The binder, an antibody Fv, covers a surface of a Bacteroidota ribosome-associated protein made up of a stretch of strand, parts of two helices and the adjoining loops. Hydrophobic side chains there lie beside acidic and basic ones. Every structure and binding outcome described here is computed, not measured.

Target sequence: MQTFELEGHDFIELNKLLKIMQLVGSGGEAKQFIDEGLVQVNGQVEKQRRKKLRKGDKVLFEGGEVVIA

Starting binder: VH: QVQLVQSGAEVKETGESLNISCKVSGNTFTIYLISWVRQMPGNGLEWMGRINPFFSITNYRPSFQGHVTISADKSTSTAYLQWRSLKASDTAMYYCARQVYTWVSRGTLSLYLAIWGQGTMVTVSS VL: EIVMTQSPLTLPVTPGAPASISCRSSQSLLEDDGYSDLDWYLQKPGQSPQLLIYLASKRASGVPDRFSGSGSGTDFTLKISRVEAEDVGVYYCMQTYFGNDFGQGTRLEIK

Here is the predicted structure of the unmutated complex.
């Protein structure tokens, strides 16, 4: 399990998180995988590319899990 | 202050294996991505691929897939570029570069290749 | 793979004069947030590349304000308002939208 630190910011958008953690190769791939239903937020399939992720949110994508802190 | 220090110049023969390194020094607590960039003599820059050392996730430019291997060792903060069998056309300068992120607006980050290694010259003779 | 095309490939400039370098991508680099995933780099003679501009228009730390970037989508421009001797080198655009691809480079020369 990996942790992404918000560093005092309110949230990070889902597509940006995937790009930064390199769970996908780029922002374009992040969008495609979100659209295809390959990403879960808090146990539910998430299709909003710009979903706001806040402290405590858990993101699951094929073999990778990230908790927002 | 983060720095990328690459291994020294290499002179090799075709068919030999090679492993060159890129050590990240300084503040290493932030998540980072390492790219490798080739510059053939007299030519421009060519992105080869990238690794997330934390997940060991690697992305290659298709033309380099299967010819080189990009890997990393988190415990030593070192990324590697490896050839199983060198070709004369592998003669080039190789840079590693770290993607750094910054907050550009609420909820949004930007990634860019802000920190570059000094380069490793690889010369392959037949 | 996104093809990045720069023009001109060689740019001789009189010291103090403005310079302009064009970069065109084979597909849009525009993200949902309104930013374009386009960076500019300078490689001075004998040196590693250095970042100048990110997100098409934002100057990297320490980059003089005579450097500016503009454009969106597929068409981008790097401008130097007054070229100085230290600006000599090869300028590259690079897309970060899908993978990474460099332009072929623009060599800026003092004439």
């Amino acid at each position: 399990m990996q942790t992404f630190e918000l560093e005092g910011h309110d949230f990070i958008e889902l597509n940006k998180l995937l790009k930064i953690m390199q769970l996908v190769g780029s922002g374009g791939e992040a969008k495609q995988f979100i659209d295809e239903g390959l990403v879960q937020v808090n146990g539910q399939v998430e299709k909003q590319r710009r979903k706001k992720l806040r402290k405590g949110d858990k993101v699951l994508f094929e073999g990778g899990e990230v908790v927002i802190a | 202050q983060v720095q990328l220090v690459q291994s020294g110049a290499e002179v090799k023969e075709t068919g030999e294996s090679l492993n060159i390194s890129c050590k990240v020094s300084g503040n290493t607590f932030t998540i980072y991505l390492i790219s490798w960039v080739r510059q053939m003599p007299g030519n421009g820059l060519e992105w080869m691929g990238r690794i997330n050392p934390f997940f060991s996730i690697t992305n290659y430019r298709p033309s380099f897939q299967g010819h080189v291997t990009i890997s990393a060792d988190k415990s030593t903060s070192t990324a590697y570029l490896q050839w199983r069998s060198l070709k004369a056309s592998d003669t080039a300068m190789y840079y590693c570069a770290r993607q750094v992120y910054t907050w550009v607006s609420r909820g949004t980050l930007s990634l860019y290749l802000a920190i570059w290694g000094q380069g490793t010259m690889v010369t392959v003779s037949s | 793979e996104i093809v990045m095309t720069q023009s001109p490939l060689t740019l001789p400039v009189t010291p103090g004069a403005p310079a302009s370098i064009s970069c065109r991508s084979s597909q849009s680099l525009l993200e949902d947030d309104g930013y374009s995933d386009l960076d500019w780099y300078l490689q001075k003679p004998g040196q590693s590349p250095q970042l100048l501009i990110y997100l098409a228009s934002k100057r990297a730390s320490g980059v003089p304000d005579r450097f500016s970037g503009s454009g969106s989508g597929t068409d981008f421009t790097l401008k130097i308002s007054r070229v100085e001797a230290e600006d000599v080198g090869v300028y590259y655009c690079m897309q970060t939208y899908f993978g990474n691809d460099f332009g072929q480079g623009t060599r800026l020369e003092i004439k």

HC and LC mark the binder's heavy and light chains, each numbered sequentially, and residues without either label belong to the target. Each step mutates the baseline, the best design so far.

Q: If I introduce HC F54D+L109T+L113F, does predicted binding go down?

A: No, it goes up, and this becomes the baseline. In CDR-H3, HC Leu109 lies against Phe4, Ile12 and Ile20. The smaller threonine keeps only Ile20, while HC Tyr101 gains contact with Phe4. HC Asp54 touches Gln2 as the phenylalanine does, and HC position 113 has no steady contact either way. This step cannot apportion the credit.

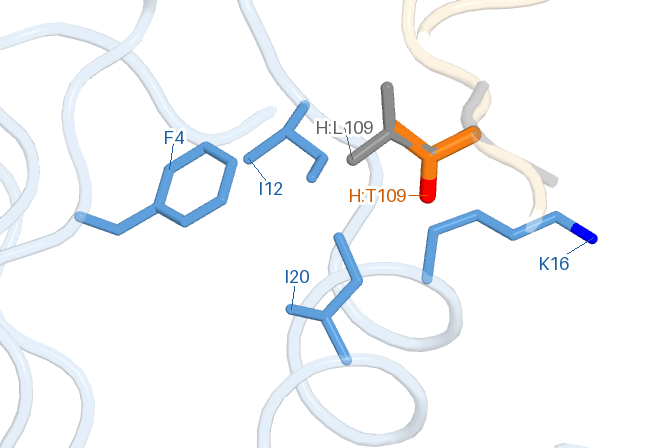
HC L109T beside Phe4, Ile12, Lys16 and Ile20, with the old side chain gray, the new one orange and target residues blue. Each close-up shows one of several predicted models, with close polar atoms joined by dashes; the description keeps to bonds found in a majority of the models.

Q: Does HC S110A give better predicted affinity than the baseline has?

A: Yes, better affinity, and the mutation is kept. Neither residue makes steady contact with the target. Elsewhere, LC Tyr97 settles against Lys31 and HC Trp103 loses its hydrogen bond to Glu7. The contacts offer no clear explanation, though alanine may favor a useful CDR-H3 shape.

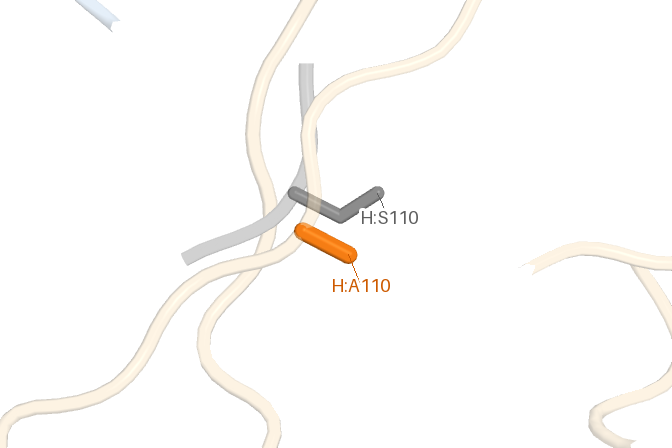
HC S110A, with no target residue near enough to draw.

Q: Is modelled binding impaired by HC F29Y+W103Y+L111I with LC D32R?

A: Yes, severely, and the baseline stands. The variant has no reliable pose, so only the old contacts can guide us. HC Trp103 spreads over Phe4, Leu6, His9, Phe11 and Ile12, HC Leu111 touches Lys19, and LC Asp32 pairs with Arg49. A smaller ring may cover less, and an arginine facing Arg49 and Arg50 may be repelled, but neither effect is isolated.

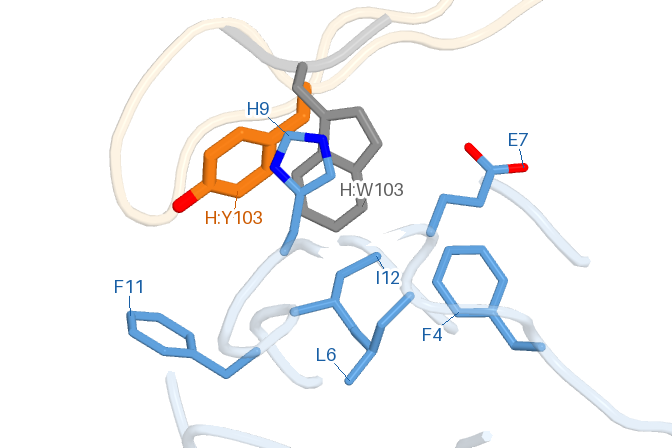
HC W103Y laid onto the baseline pose, among Phe4, Leu6, Glu7, His9, Phe11 and Ile12.

Q: Does HC N59A+W103F with LC D32Q improve predicted recognition of the target?

A: No, recognition worsens, so these are dropped. HC Phe103 retains Phe4, His9 and Ile12 but loses Leu6, Phe11 and the hydrogen bond to His9, which its ring cannot donate. Neutral LC Gln32 keeps the backbone bond to Arg50 but forfeits the Arg49 salt bridge. Either loss could matter. HC position 59 only grazes the target before and after.

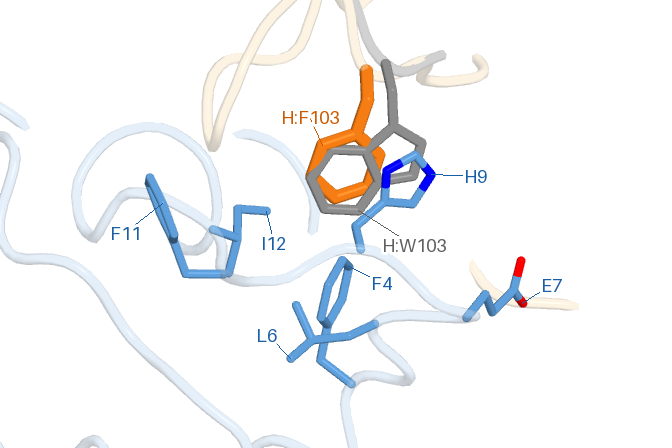
HC W103F with Phe4, Leu6, Glu7, His9, Phe11 and Ile12.

Q: If I introduce HC F29S+Y101K+W103Y+T109L, does computed binding go down?

A: Yes, it drops sharply, and the baseline stays. The pose shifts. HC Lys101 trades aromatic packing on Phe4 and Ile20 for a hydrogen bond to the Ile20 backbone, and HC Tyr103 merely brushes Ile20, leaving the tryptophan's patch. HC Leu109 still meets Ile20, while HC position 29 stays off the target. Disrupted hydrophobic packing is a plausible cause.

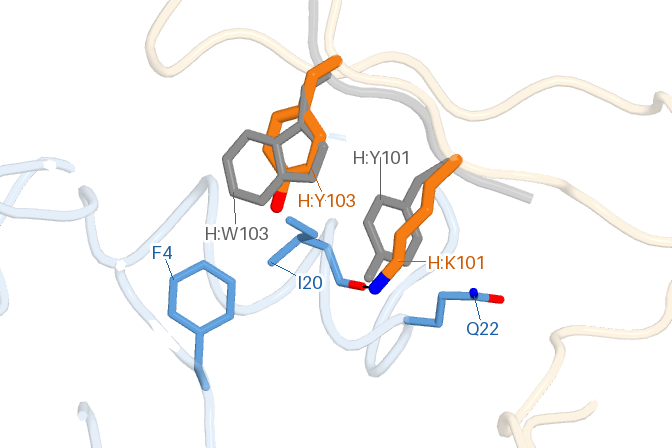
HC W103Y and Y101K near Phe4, Ile20 and Gln22, with the old binder laid onto the new pose.

Q: Does HC F29H+I57Y with LC Y97F+F98M give better predicted affinity than the baseline?

A: No, poorer affinity, and none is kept. In CDR-L3, LC Phe97 lacks the tyrosine's hydroxyl and loses both the hydrogen bond and the packing with Lys31. LC Met98 touches Ser26 in place of Gly28 and Glu29. HC position 57 moves from Leu23 to Gln22, and HC position 29 remains out of contact. A looser hold by CDR-L3 may be responsible.

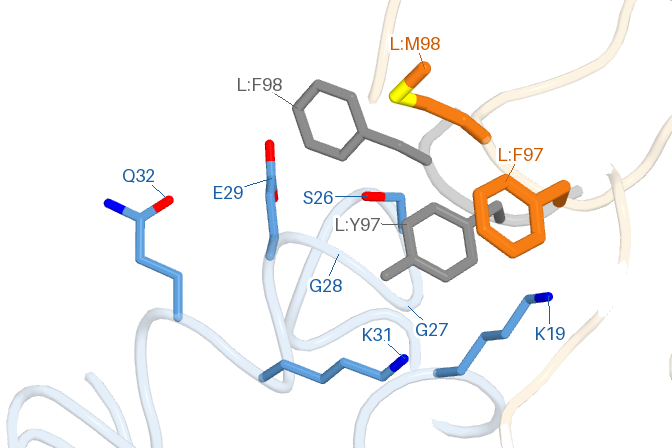
LC Y97F and F98M near Lys19, Ser26, Gly28, Glu29 and Lys31.

Q: Is predicted binding impaired by HC F55W?

A: Yes, impaired, so the baseline stands. This CDR-H2 tryptophan keeps the phenylalanine's contacts with Gln2, Met21 and Leu23 and extends to Gly64, Glu65 and Val66. Across the interface, LC Tyr97 stops packing against Lys31. The local contacts do not explain the decline, and covering more surface is evidently no guarantee of improvement.

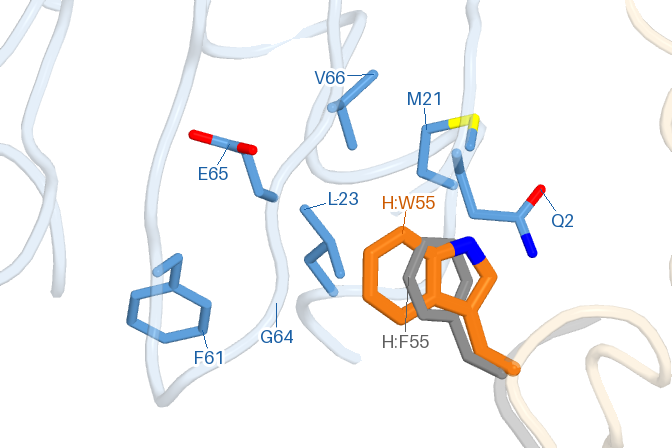
HC F55W with Gln2, Met21, Leu23, Gly64, Glu65 and Val66.

Q: Does HC T30R+I31P+F55L with LC T96S improve modelled recognition?

A: Yes, recognition improves, and this is the new baseline. In CDR-H1, HC Thr30 has no steady contact, whereas arginine reaches Glu7 and forms a salt bridge. HC Pro31 preserves packing on Phe4 and Met21, and LC Ser96 preserves the backbone bond to Lys19. HC Leu55 only skims the phenylalanine's former partners. The new charge pair is an appealing explanation, but the mutations arrive together.

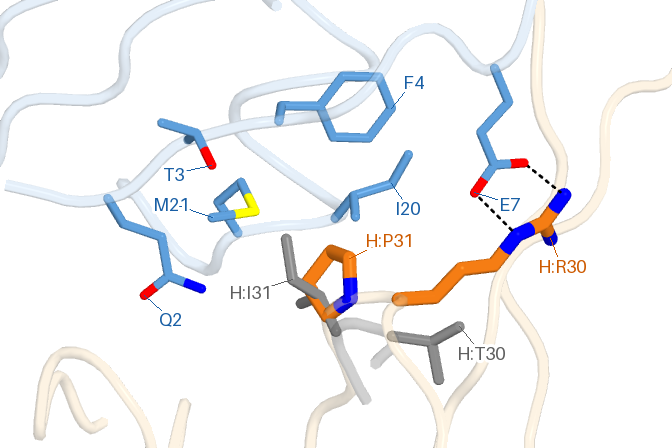
HC I31P and T30R near Phe4, Glu7, Ile20 and Met21.

Q: If I introduce LC G99Y, does predicted binding go down?

A: Yes, it drops, and glycine stays. LC Gly99 bonds to Glu29 through its backbone. Tyrosine also hydrogen-bonds to Glu29 and packs there and on Gly25, but HC Asn52 loses its packing on Met21 and HC Asn59 its bond to Gly27. The added bulk may disturb the fit nearby.

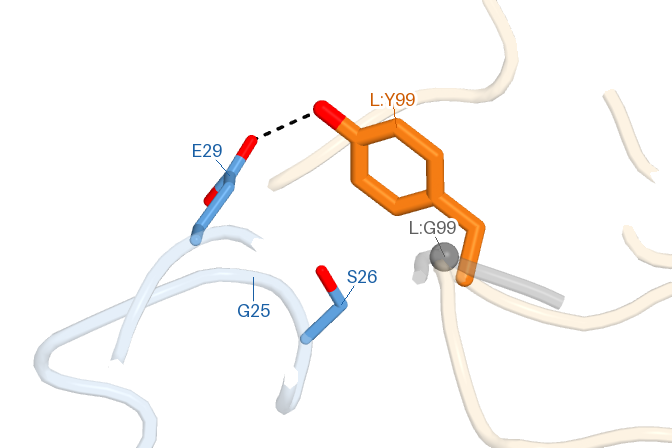
LC G99Y with Gly25, Ser26 and Glu29.

Q: Does HC G107A give better computed affinity than the baseline?

A: No, much poorer affinity, and it is discarded. HC Gly107 makes a backbone-to-backbone hydrogen bond with Glu13. Alanine loses that bond and leans on Phe11, which HC Trp103 then no longer contacts. The bond probably requires a close approach or a backbone shape that even a methyl group hinders.

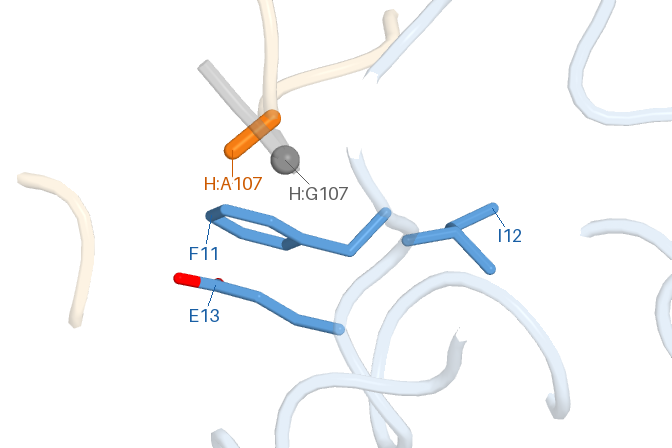
HC G107A with Phe11, Ile12 and Glu13.

Q: Is modelled binding impaired by HC R30N+L55V+G107Q?

A: Yes, heavily, and the baseline is unchanged. The pose shifts, and HC Gln107, like alanine, exchanges the Glu13 bond for contact with Phe11. HC Asn30 reduces the Glu7 salt bridge to a hydrogen bond, while HC Val55 rests on Gln2. Given the previous step, losing the glycine is the leading suspect.

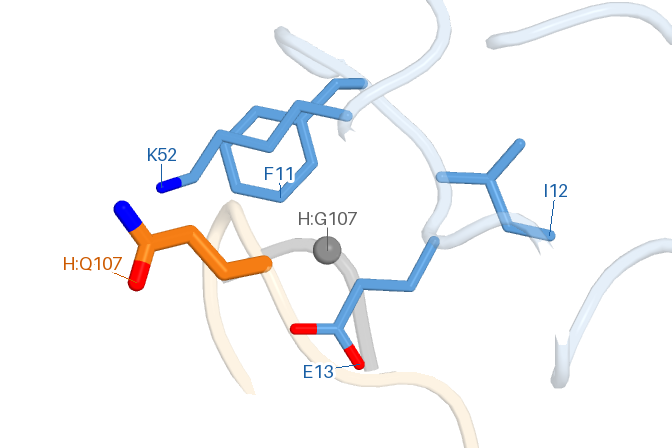
HC G107Q with Phe11, Ile12, Glu13 and Lys52.

Q: Does HC L33I+R106S with LC G99E improve predicted recognition?

A: No, recognition worsens greatly, and nothing carries forward. HC Ser106 still touches Phe11 but cannot replace the arginine's salt bridge to Asp10. HC Ile33 keeps Gln22 and loses Ile20. LC Glu99 gives up the backbone bond to Glu29, perhaps because the two acids repel. Each mutation removes something, so the blame cannot be assigned.

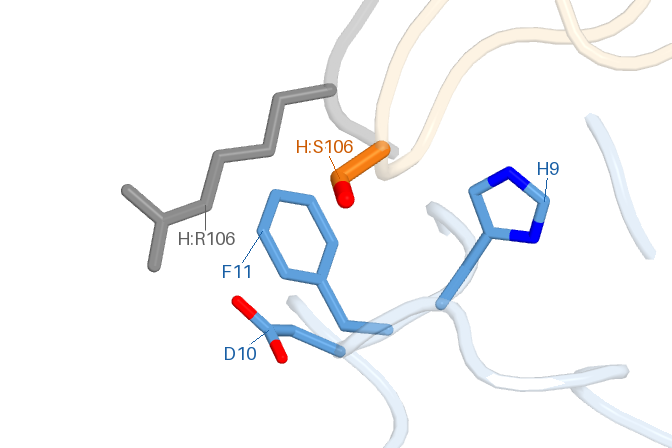
HC R106S with His9, Asp10 and Phe11.

Q: If I introduce LC Y97F alone, does computed binding go down?

A: Yes, it drops, so tyrosine remains. LC Tyr97 packs against Lys31 and bonds to it through its own backbone, while phenylalanine makes only glancing contact with Gly28 and Lys31. Since only the hydroxyl is removed, that group may help seat the residue against this polar surface.

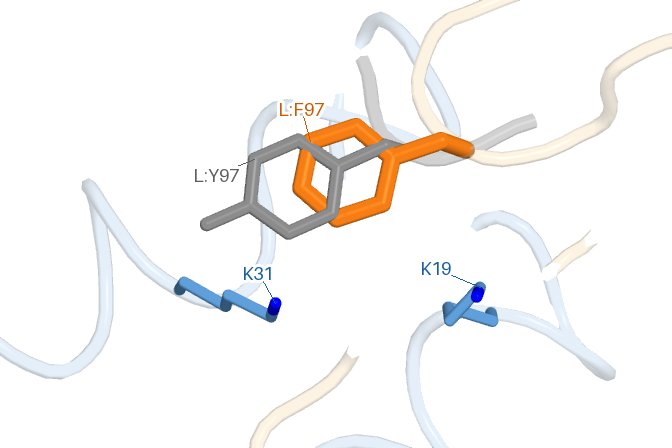
LC Y97F with Lys19 and Lys31.

Q: Does HC R50L+N52E+N59Y give better predicted affinity than the baseline?

A: No, poorer affinity, and the set is dropped. HC Leu50 packs on Gln22 but cannot hydrogen-bond to it as arginine does. HC Glu52 loses the asparagine's bond to the Met21 backbone. HC Tyr59 adds packing on Gln22, Val24 and Gly25 and bonds to the backbone of Gly25 instead of Gly27. The extra packing apparently fails to offset the lost polar contacts.

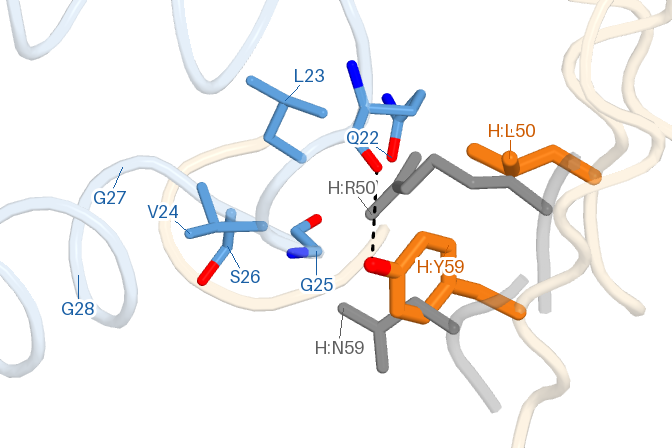
HC N59Y and R50L along the loop from Gln22 to Gly28.

Q: Is predicted binding impaired by HC T109L?

A: Yes, severely, and threonine stays. Restoring leucine adds Phe4 and Ile12 to the Ile20 contact, which looks attractive, yet HC Asn52 loses its Met21 packing and HC Asn59 its Gly27 bond. Those losses also accompany milder declines, so the contacts explain little. Leucine may crowd the site, and the result suggests that threonine contributes to the first step's gain.

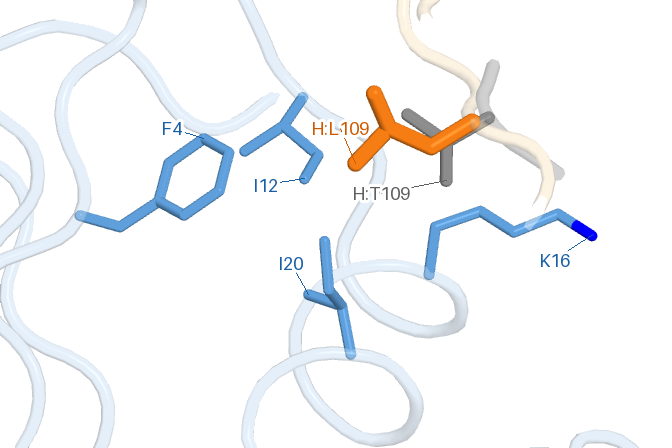
HC T109L with Phe4, Ile12, Lys16 and Ile20.

Q: Does HC G107K improve modelled recognition?

A: No, recognition is far worse, and the baseline holds. Lysine also loses the Glu13 backbone bond and rests on Phe11, and it brings a positive charge near the target's Arg50. Repulsion may add to the damage, but uncharged alanine fares badly too, so the likelier problem is having any side chain here.

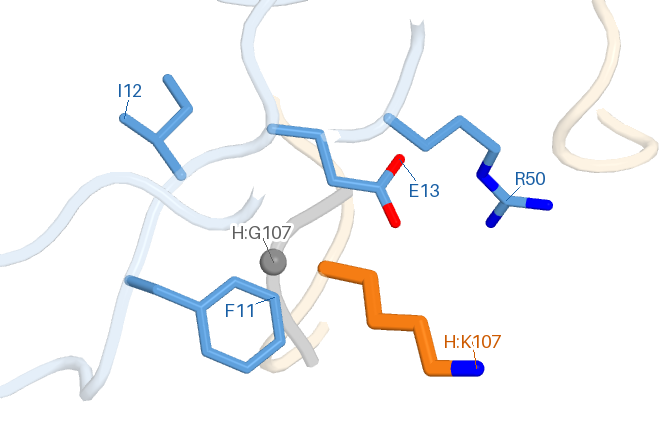
HC G107K with Phe11, Ile12, Glu13 and the target's Arg50.

Q: If I introduce HC R30T+P31I+T109L, does predicted binding go down?

A: Yes, it drops steeply, and these reversions are discarded. HC Thr30 loses the salt bridge and hardly reaches Glu7, while HC Ile31 matches proline's contacts with Phe4 and Met21. HC Leu109 again meets Phe4, Ile12 and Ile20, and HC Thr108 loses its bond to Glu13. Because HC T109L alone causes a large decline, this says little about the CDR-H1 pair.

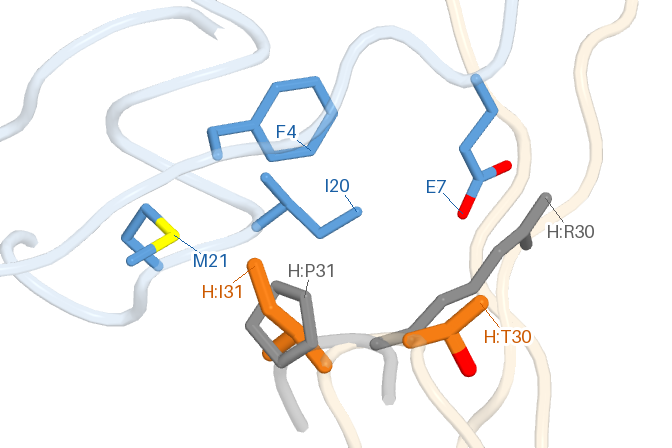
HC P31I and R30T with Phe4, Glu7, Ile20 and Met21.

The best design overall carries HC T30R+I31P+F54D+F55L+L109T+S110A+L113F with LC T96S. It has a confidently modelled interface and is predicted to bind far better than the start.

Final binder: VH: QVQLVQSGAEVKETGESLNISCKVSGNTFRPYLISWVRQMPGNGLEWMGRINPDLSITNYRPSFQGHVTISADKSTSTAYLQWRSLKASDTAMYYCARQVYTWVSRGTTALYFAIWGQGTMVTVSS VL: EIVMTQSPLTLPVTPGAPASISCRSSQSLLEDDGYSDLDWYLQKPGQSPQLLIYLASKRASGVPDRFSGSGSGTDFTLKISRVEAEDVGVYYCMQSYFGNDFGQGTRLEIK

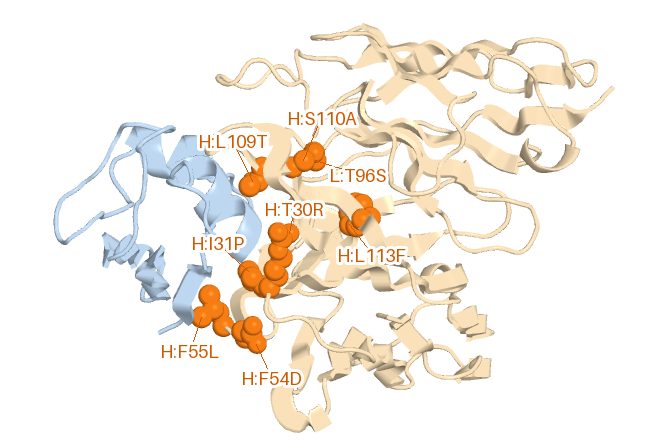
The whole final complex, with the target pale blue, the binder pale orange and side chains that differ from the start as orange spheres.

For this target, the predictions most clearly favor glycine at HC 107 for the backbone bond to Glu13, threonine over leucine at HC 109 beside Ile20, alanine over serine at HC 110, and tyrosine at LC 97 against Lys31.

With support only from combined mutations, they also favor HC Trp103 and HC Tyr101 over the hydrophobic patch around Phe4, and hydrogen-bond donors at HC 50 and 52 for Gln22 and the Met21 backbone. The best design matches charges as well: HC Arg30 and HC Arg106 face Glu7 and Asp10, while LC Glu31, LC Asp32, LC Asp33 and LC Asp37 face Lys31, Arg49, Lys16 and Lys19, respectively.

The predictions argue against removing those charge pairs, shrinking the HC 103 ring, or replacing HC Gly107. They also disfavor added bulk at HC 55, HC 109 and LC 99, where larger side chains touch more of the target yet give weaker modelled binding.